Designing a minibinder against a Devosia monooxygenase

The target is an antibiotic biosynthesis monooxygenase from Devosia sp.

Target sequence: MKYVIGWLRMKPGRRDDLLARIRPFAAASREEEGVIFFEVNPSDAEADVVTFVECYESEAVHQRHLATPEHDVLLADIALMGIGGRFHHIYPERTDTHDLAF

Starting binder: MPELVVVARGKTPLEAIREARRLGAEAIAELEREGYVSDRYSFGIYEAGQEPPEPSPAFAVDAVPEDAEEVEVHHVRFDIVRRQ

In silico complex, binder last:
């Protein structure tokens, strides 16, 4: 199991433009085999930042996701509208899941 | 904490990002054979005329297409830790 947590900093005024392109990409990513979840949101703390939280069944699944044509389109959008980013790849030894009942 | 700094260039930002990922993956594969792992990536996109950060001398990887007409610089950093 692999988690990816990241931040992408956008050129001033371009965050909403990128979010409009990323959200369909995130929806498609959730349908890929072995993608457990893929969430993208504007940062609450910083106006020009987009946050990513991703979970994959394996490194191989993540590498397959990175190789998709749709991911290349996203990279082109990031190259146009972004200024940089930081992503953590997390390889947990153990994951405990606790559901909150309503 | 050791780090790998990759600087790649291309005719477009997308080409530079692809090249940085390719060179980084090759360098990481070599370091993994030595018992290191990479668990963090950061990157900056630098247009022509901007100065990227200096690569780490011990782990620097720098590739520029010799026939590039327009160069976009993508700086990628990998945090590298030794696997026990």
């Amino acid at each position: 199991m692999k988690y990816v947590i990241g931040w992408l900093r956008m050129k001033p005024g371009r965050r909403d433009d990128l979010l409009a392109r990323i959200r369909p990409f995130a929806a498609a990513s959730r349908e890929e085999e072995g993608v457990i979840f893929f969430e993208v949101n504007p940062s609450d703390a910083e106006a020009d930042v987009v946050t990513f939280v991703e979970c994959y069944e394996s490194e191989a699944v993540h590498q397959r996701h990175l190789a998709t044509p749709e991911h290349d389109v996203l990279l082109a959008d990031i190259a146009l509208m972004g200024i940089g980013g930081r992503f953590h790849h997390i390889y947990p030894e153990r994951t405990d899941t606790h559901d909150l009942a309503f | 904490m050791p780090e790998l700094v990759v600087v790649a260039r291309g005719k477009t930002p997308l080409e530079a990002i692809r090249e940085a990922r390719r060179l980084g993956a090759e360098a990481i594969a070599e370091l993994e054979r030595e018992g290191y792992v990479s668990d963090r990536y950061s990157f900056g996109i630098y247009e022509a005329g901007q100065e990227p950060p200096e690569p780490s001398p011990a782990f620097a990887v720098d590739a520029v297409p010799e026939d590039a007409e327009e160069v976009e610089v993508h700086h990628v950093r990998f945090d590298i830790v030794r696997r026990q």

All structures and outcomes here are computed predictions, and none has been tested by experiment.

We begin with binder substitutions R18→K, in the first helix, and D39→L, in the second strand. The starting design has no reliable placement on the target, so neither old residue has a known partner. Once both are in the sequence, predicted affinity is about the same. The binder remains unplaced, and the starting design stays as the parent sequence.

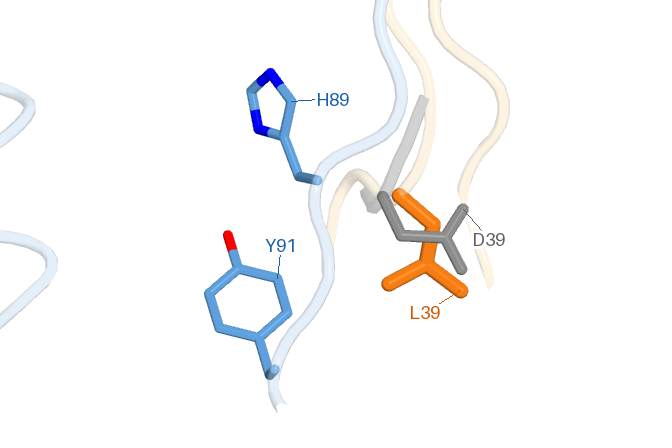
D39→L near target H89 and Y91, with the old side chain in gray, the new one in orange and target residues in blue. Throughout, dashed lines are the polar contacts of just the one model drawn; the text counts only contacts that most of the models share.

Next come Y41→F and I45→L in the second strand and E47→K in the following loop, again with no established contacts. In this variant, the binder's modelled hold on the target is essentially unchanged. Conservative strand substitutions and a charge reversal yield no definite docking, and the parent sequence stands.

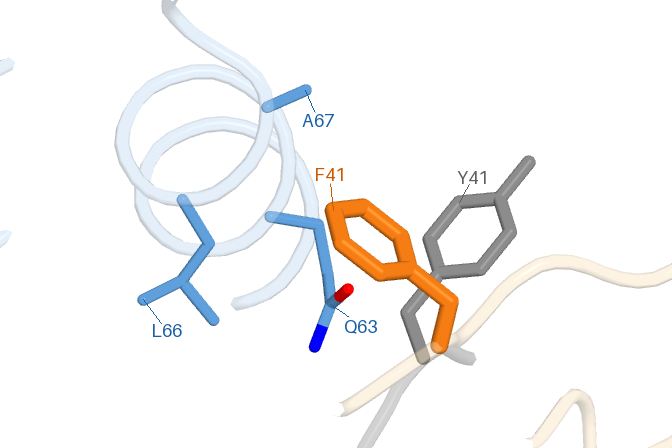
Y41→F with target Q63, L66 and A67, the old binder superimposed on the new pose.

Another variant combines E15→D in the first helix with D39→V and Y41→V in the second strand, all still without known partners. Think of these as a predicted upgrade to binding; this becomes the parent sequence. The binder now docks, with V39 and V41 making backbone-to-backbone hydrogen bonds to target H89 and F87, while D15 makes no lasting contact. Valine's branched side chain favors extended strands and may help the binder pair with the target's strand, though no single substitution can be credited.

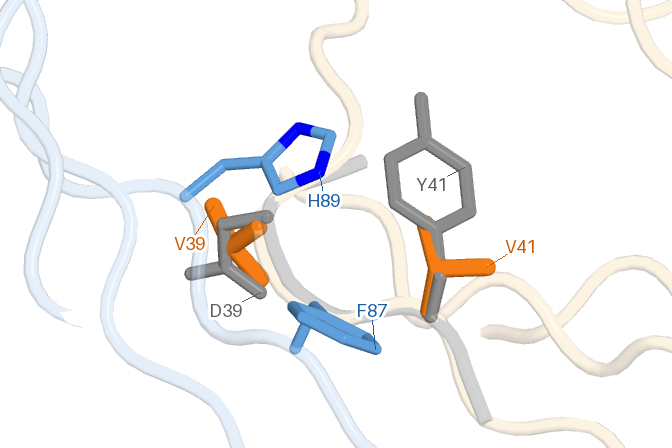
Y41→V and D39→V with target F87 and H89.

L14→M alters a first-helix leucine that rests against target helix residues L75, A76 and A79. Predicted binding with this substitution worsens, and it is dropped. The binder no longer docks reliably. Methionine is also hydrophobic, but longer and more flexible, so this patch probably prefers leucine's compact, branched shape.

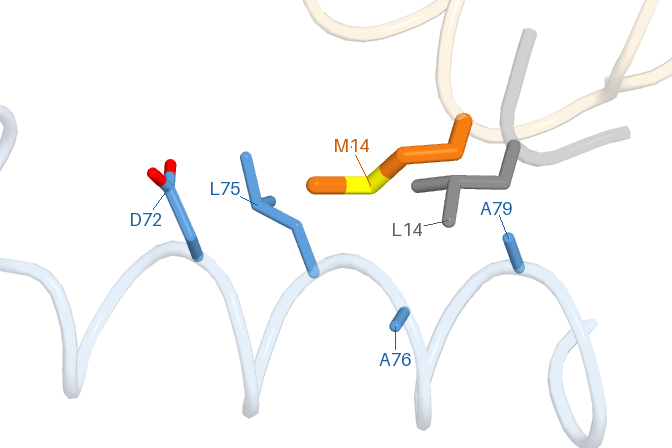
L14→M with target D72, L75, A76 and A79.

Now consider R21→D, R40→A and F43→L. In the first helix, R21 forms a salt bridge with target D72, hydrogen-bonds to the target's L66 backbone and touches its L75. In the second strand, R40 lies against target R86 and H88, despite sharing R86's charge. F43 contacts target L8, I78, G84, G85 and F87, and pairs its backbone with G85. Here is what the substitutions do: they lower predicted affinity, so the parent sequence stays. The docking dissolves. Placing an acid near target D72 and shrinking the other side chains could each contribute.

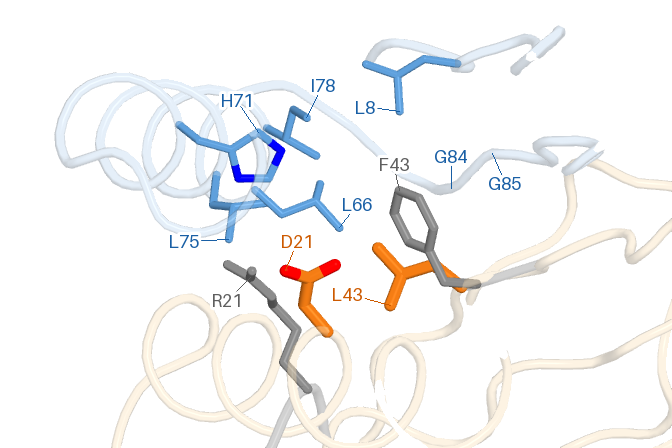
F43→L and R21→D with target L8, L66, H71, L75, I78, G84 and G85.

F43→W alone changes the ring seated among target L8, I78, G84, G85 and F87. After this substitution, the binder is predicted to bind more loosely, and tryptophan is not kept. No dependable pose remains. Glycines have no side chains, so they can leave a shallow seat for a flat ring, and this one may suit phenylalanine but not tryptophan's larger double ring.

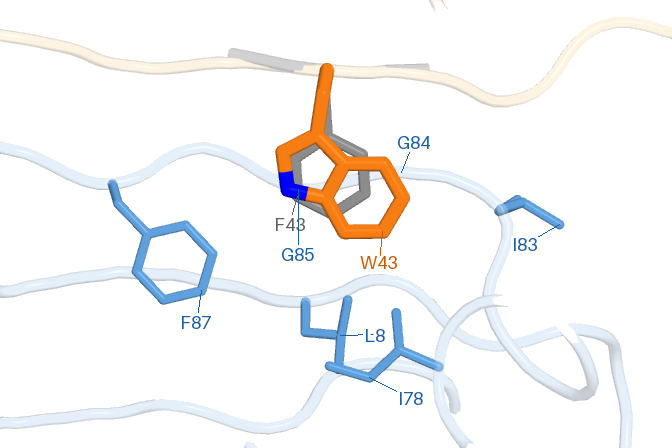
F43→W with target L8, I78, I83, G84, G85 and F87.

S38→I replaces a second-strand serine whose backbone hydrogen-bonds to target Y91. With it come Y46→P and A58→G, at loop positions without steady target contacts. Once these are in place, affinity is predicted to be higher, and all are carried forward. I38 keeps the hydrogen bond and the loop residues still make no lasting contact, while binder F43 and I45 lose their packing on target I78 and I83, respectively. The contacts do not explain the gain, although isoleucine might steady the strand.

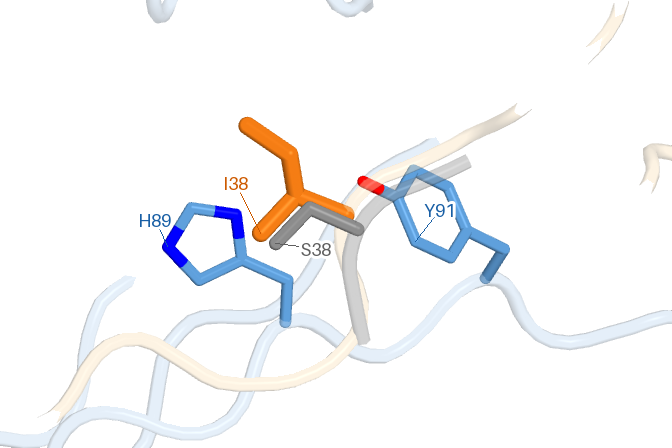
S38→I with target H89 and Y91.

V37→W, R40→M and F43→Q all fall in the pairing strand. V37 leans on target Y91, R40 on target R86 and H88, and F43 on the target's patch around G85. In this variant, the computed hold on the target is far weaker, and we keep the parent sequence. The binder has no settled position. A polar amide probably suits the ring's hydrophobic seat poorly, but the other substitutions may share the blame.

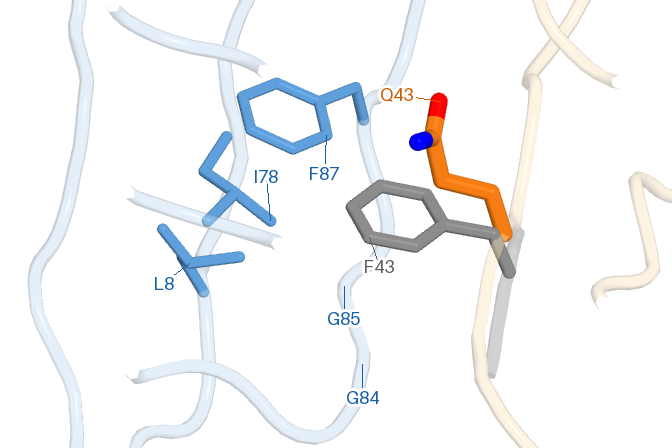
F43→Q with target L8, I78, G84, G85 and F87, the variant superimposed on the parent's pose.

The same strand takes I38→V, V41→Q and S42→G. The backbones of I38 and V41 bond to target Y91 and F87, V41 also packs against target H89, and S42 hydrogen-bonds to target R86. Think of this set as a predicted downgrade, which is not retained. Both backbone bonds survive, and V38 now touches target H89, but Q41 does not, and G42 loses the bond to R86. Packing on the target helix shifts, with gains and a loss. The missing serine bond and a floppier strand are plausible causes.

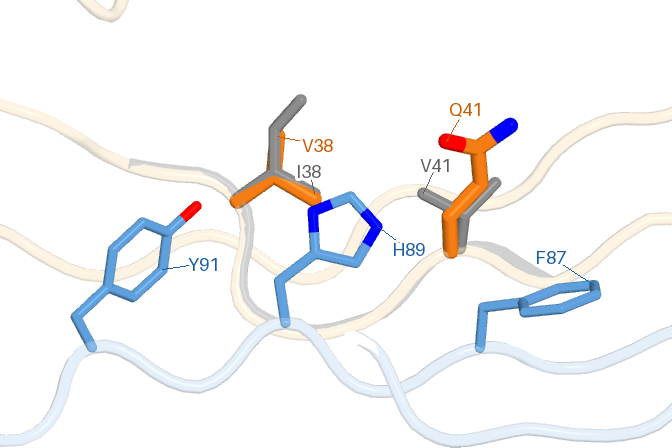
V41→Q and I38→V with target F87, H89 and Y91.

G10→A adds a methyl group in the first strand, at a position with no steady target contact. Predicted binding with it improves, and it joins the parent sequence. A10 makes no lasting contact either, yet binder L14 and I17 gain packing on target L75, and binder I38 on target H89. The effect appears indirect, perhaps because alanine restrains the backbone ahead of the first helix.

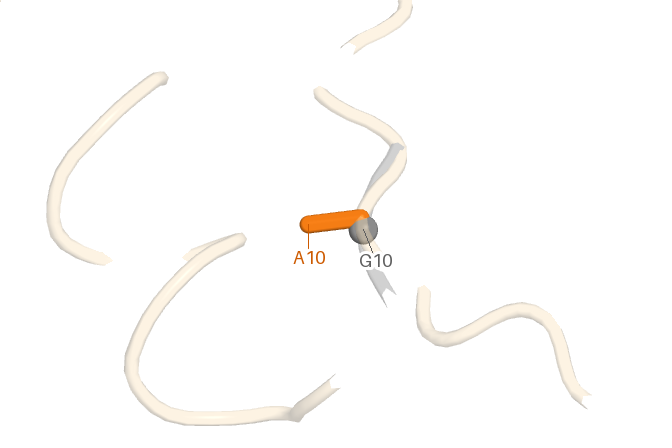
G10→A, with no target residue close enough to be drawn.

Take I17→V, G44→E and R77→M. I17, in the first helix, packs against target L75 and A79. G44, in the pairing strand, grazes target I83 and G84, while R77, in the fourth strand, sits near the like-charged target R86. Here is what they do to the binder: they sharply lower predicted affinity, and are set aside. E44 gains a salt bridge to target R86 and M77 makes no steady contact, but V17 scarcely reaches target L75. The binder shifts, and its V41 now pairs with target H89. The salt bridge apparently cannot offset the altered strand register and lost helix packing.

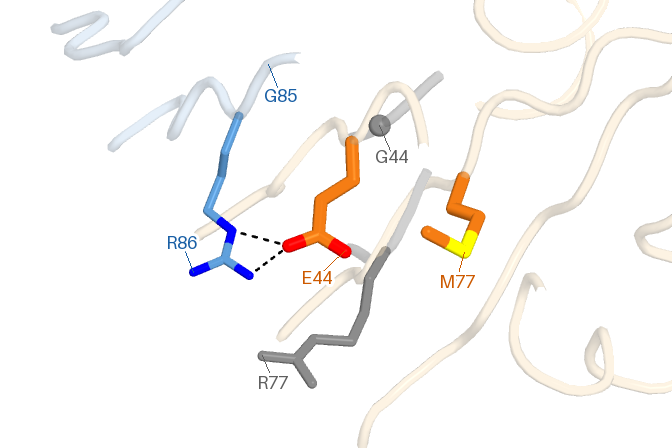
G44→E and R77→M with target G85 and R86, the old binder superimposed on the new pose.

Next are I38→S, V39→D and R77→D. I38 packs on target H89 and bonds through its backbone to target Y91, V39 pairs with target H89, and R77 is near target R86. After these substitutions, the binder is expected to bind much more loosely, so the parent sequence is unchanged. D39 retains the backbone pairing, but S38 only brushes target H89 and Y91, and D77 finds no steady partner. Serine and aspartate favor strands less than isoleucine and valine do, which may outweigh any relief of charge repulsion.

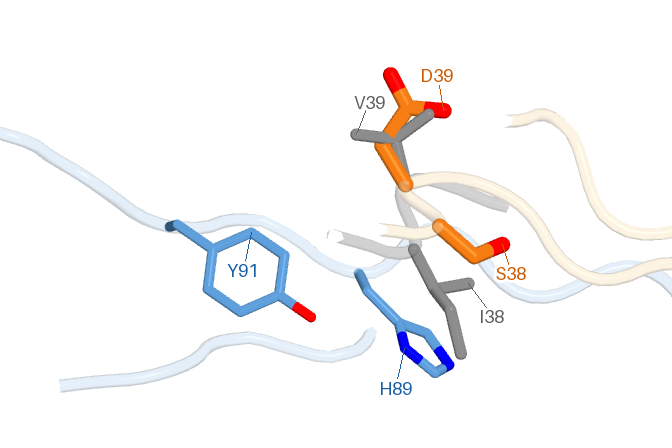
V39→D and I38→S with target H89 and Y91.

R40→H and F43→H replace the arginine lying on target R86 and H88 and the ring covering target L8, G84, G85 and F87. Once both histidines are present, expected affinity is far lower, and neither is kept. A reliable pose disappears. Histidine is aromatic but smaller and more polar than phenylalanine, suggesting that a ring alone is insufficient, though R40→H confounds the comparison.

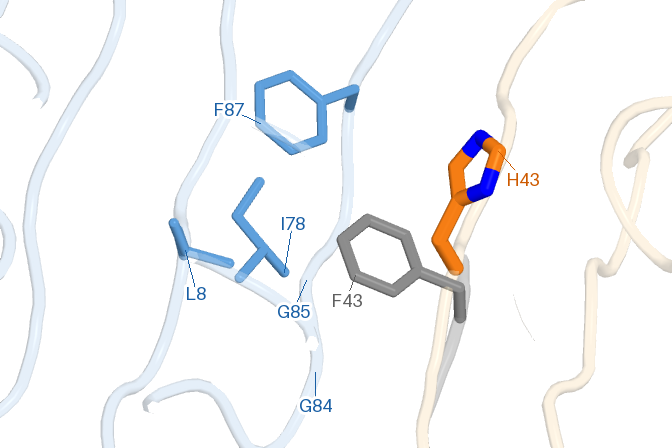
F43→H with target L8, I78, G84, G85 and F87, the variant superimposed on the parent's pose.

F43→K changes only that ring on the target's L8, G84, G85 and F87. In this variant, the modelled hold is far weaker, and phenylalanine stays. The binder fails to settle on the target. Lysine probably loses twice, giving up flat packing and bringing a charge into a largely nonpolar site.

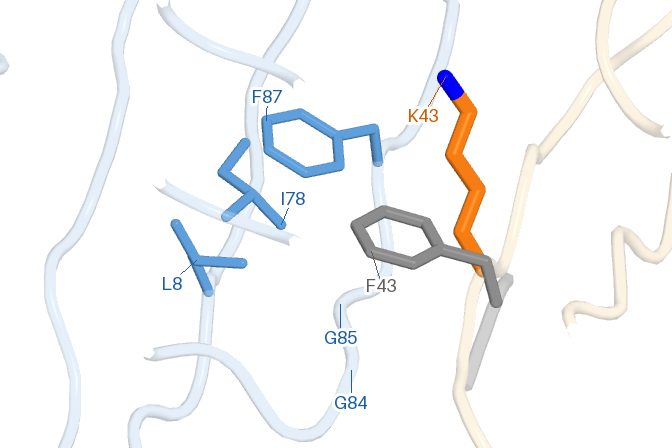
F43→K with target L8, I78, G84, G85 and F87, the variant superimposed on the parent's pose.

L14→F, V41→E and F43→S span helix and strand. L14 touches target L75, A76 and A79, V41 pairs with target F87 and packs on H89, and F43 occupies its seat over target G85. Think of the combination as a large predicted downgrade, which we discard. Again no clear docking emerges. Extra bulk at 14, charge at 41 and the missing ring at 43 could each be responsible.

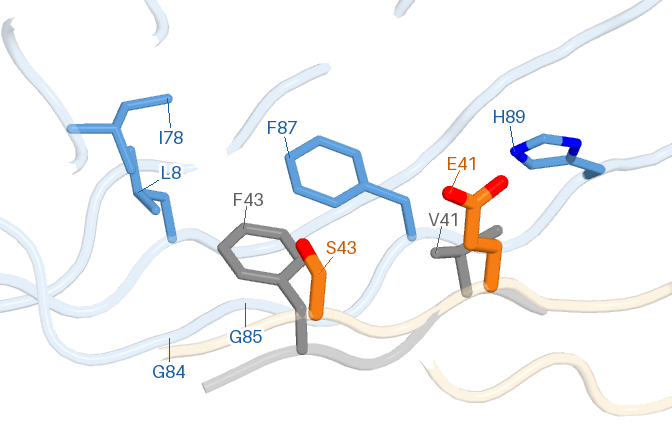
V41→E and F43→S with target L8, I78, G84, G85, F87 and H89.

I38→V trims the residue that packs on target H89 and bonds to target Y91, and H74→F changes a fourth-strand position with no steady target contact. Predicted binding with this pair improves greatly, making it the parent sequence. V38 keeps the backbone bond but not the packing, F74 makes no lasting contact, and binder F43 regains target I78. These small changes hardly explain so large a gain. F74 might stabilize the binder's fold, but it is never tried alone, and V38 also appears in an earlier, unsuccessful variant.

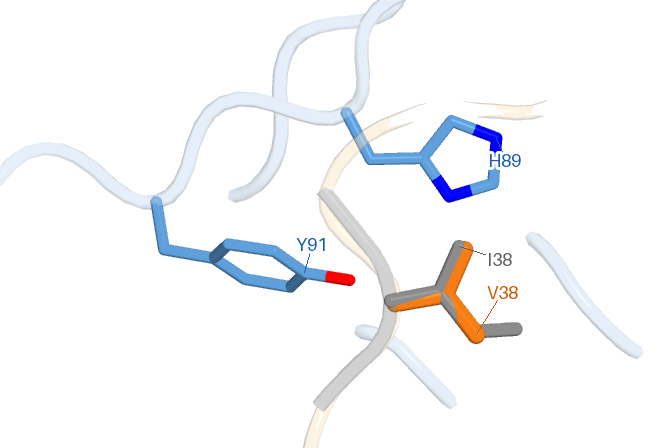
I38→V with target H89 and Y91.

That variant is the best overall, predicted to bind far better than the start through a confidently modelled interface. It carries G10→A, E15→D, S38→V, D39→V, Y41→V, Y46→P, A58→G and H74→F.

Final binder: MPELVVVARAKTPLDAIREARRLGAEAIAELEREGYVVVRVSFGIPEAGQEPPEPSPGFAVDAVPEDAEEVEVFHVRFDIVRRQ

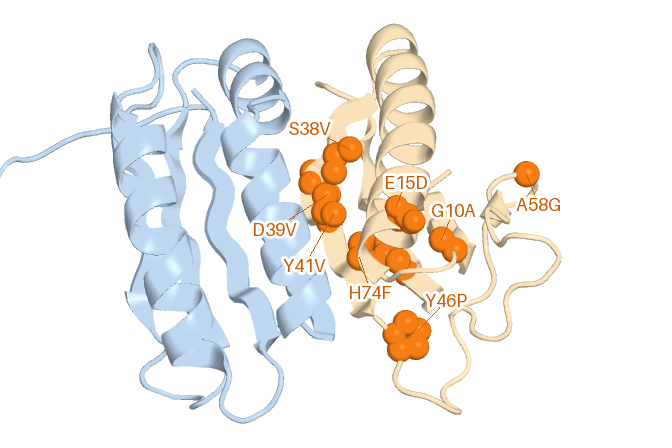
The whole final complex, with the target in pale blue, the binder in pale orange and side chains that differ from the start as orange spheres.

The predictions favor a binder that lays a strand alongside the target's own, with binder V39, V41, F43 and I45 pairing through their backbones with target H89, F87, G85 and I83. They favor branched, strand-forming side chains at binder positions 38, 39 and 41, and phenylalanine at 43, against target L8, I78, G84, G85 and F87. On the binder's helix, P13, L14 and I17 supply compact hydrophobic packing on the target's L75, A76 and A79 patch, while R21 reaches the target's L66 backbone. Binder S42 offers a hydroxyl to target R86, and R40 packs on target R86 and H88, though neither is tested alone.

The predictions argue against replacing binder F43 or L14, even with other hydrophobic residues, and against making the pairing strand more polar or flexible. No variant that removes a positive charge near target R86 comes out ahead, although each carries other substitutions too. Positions away from the interface also deserve attention, as alanine at binder position 10 shows.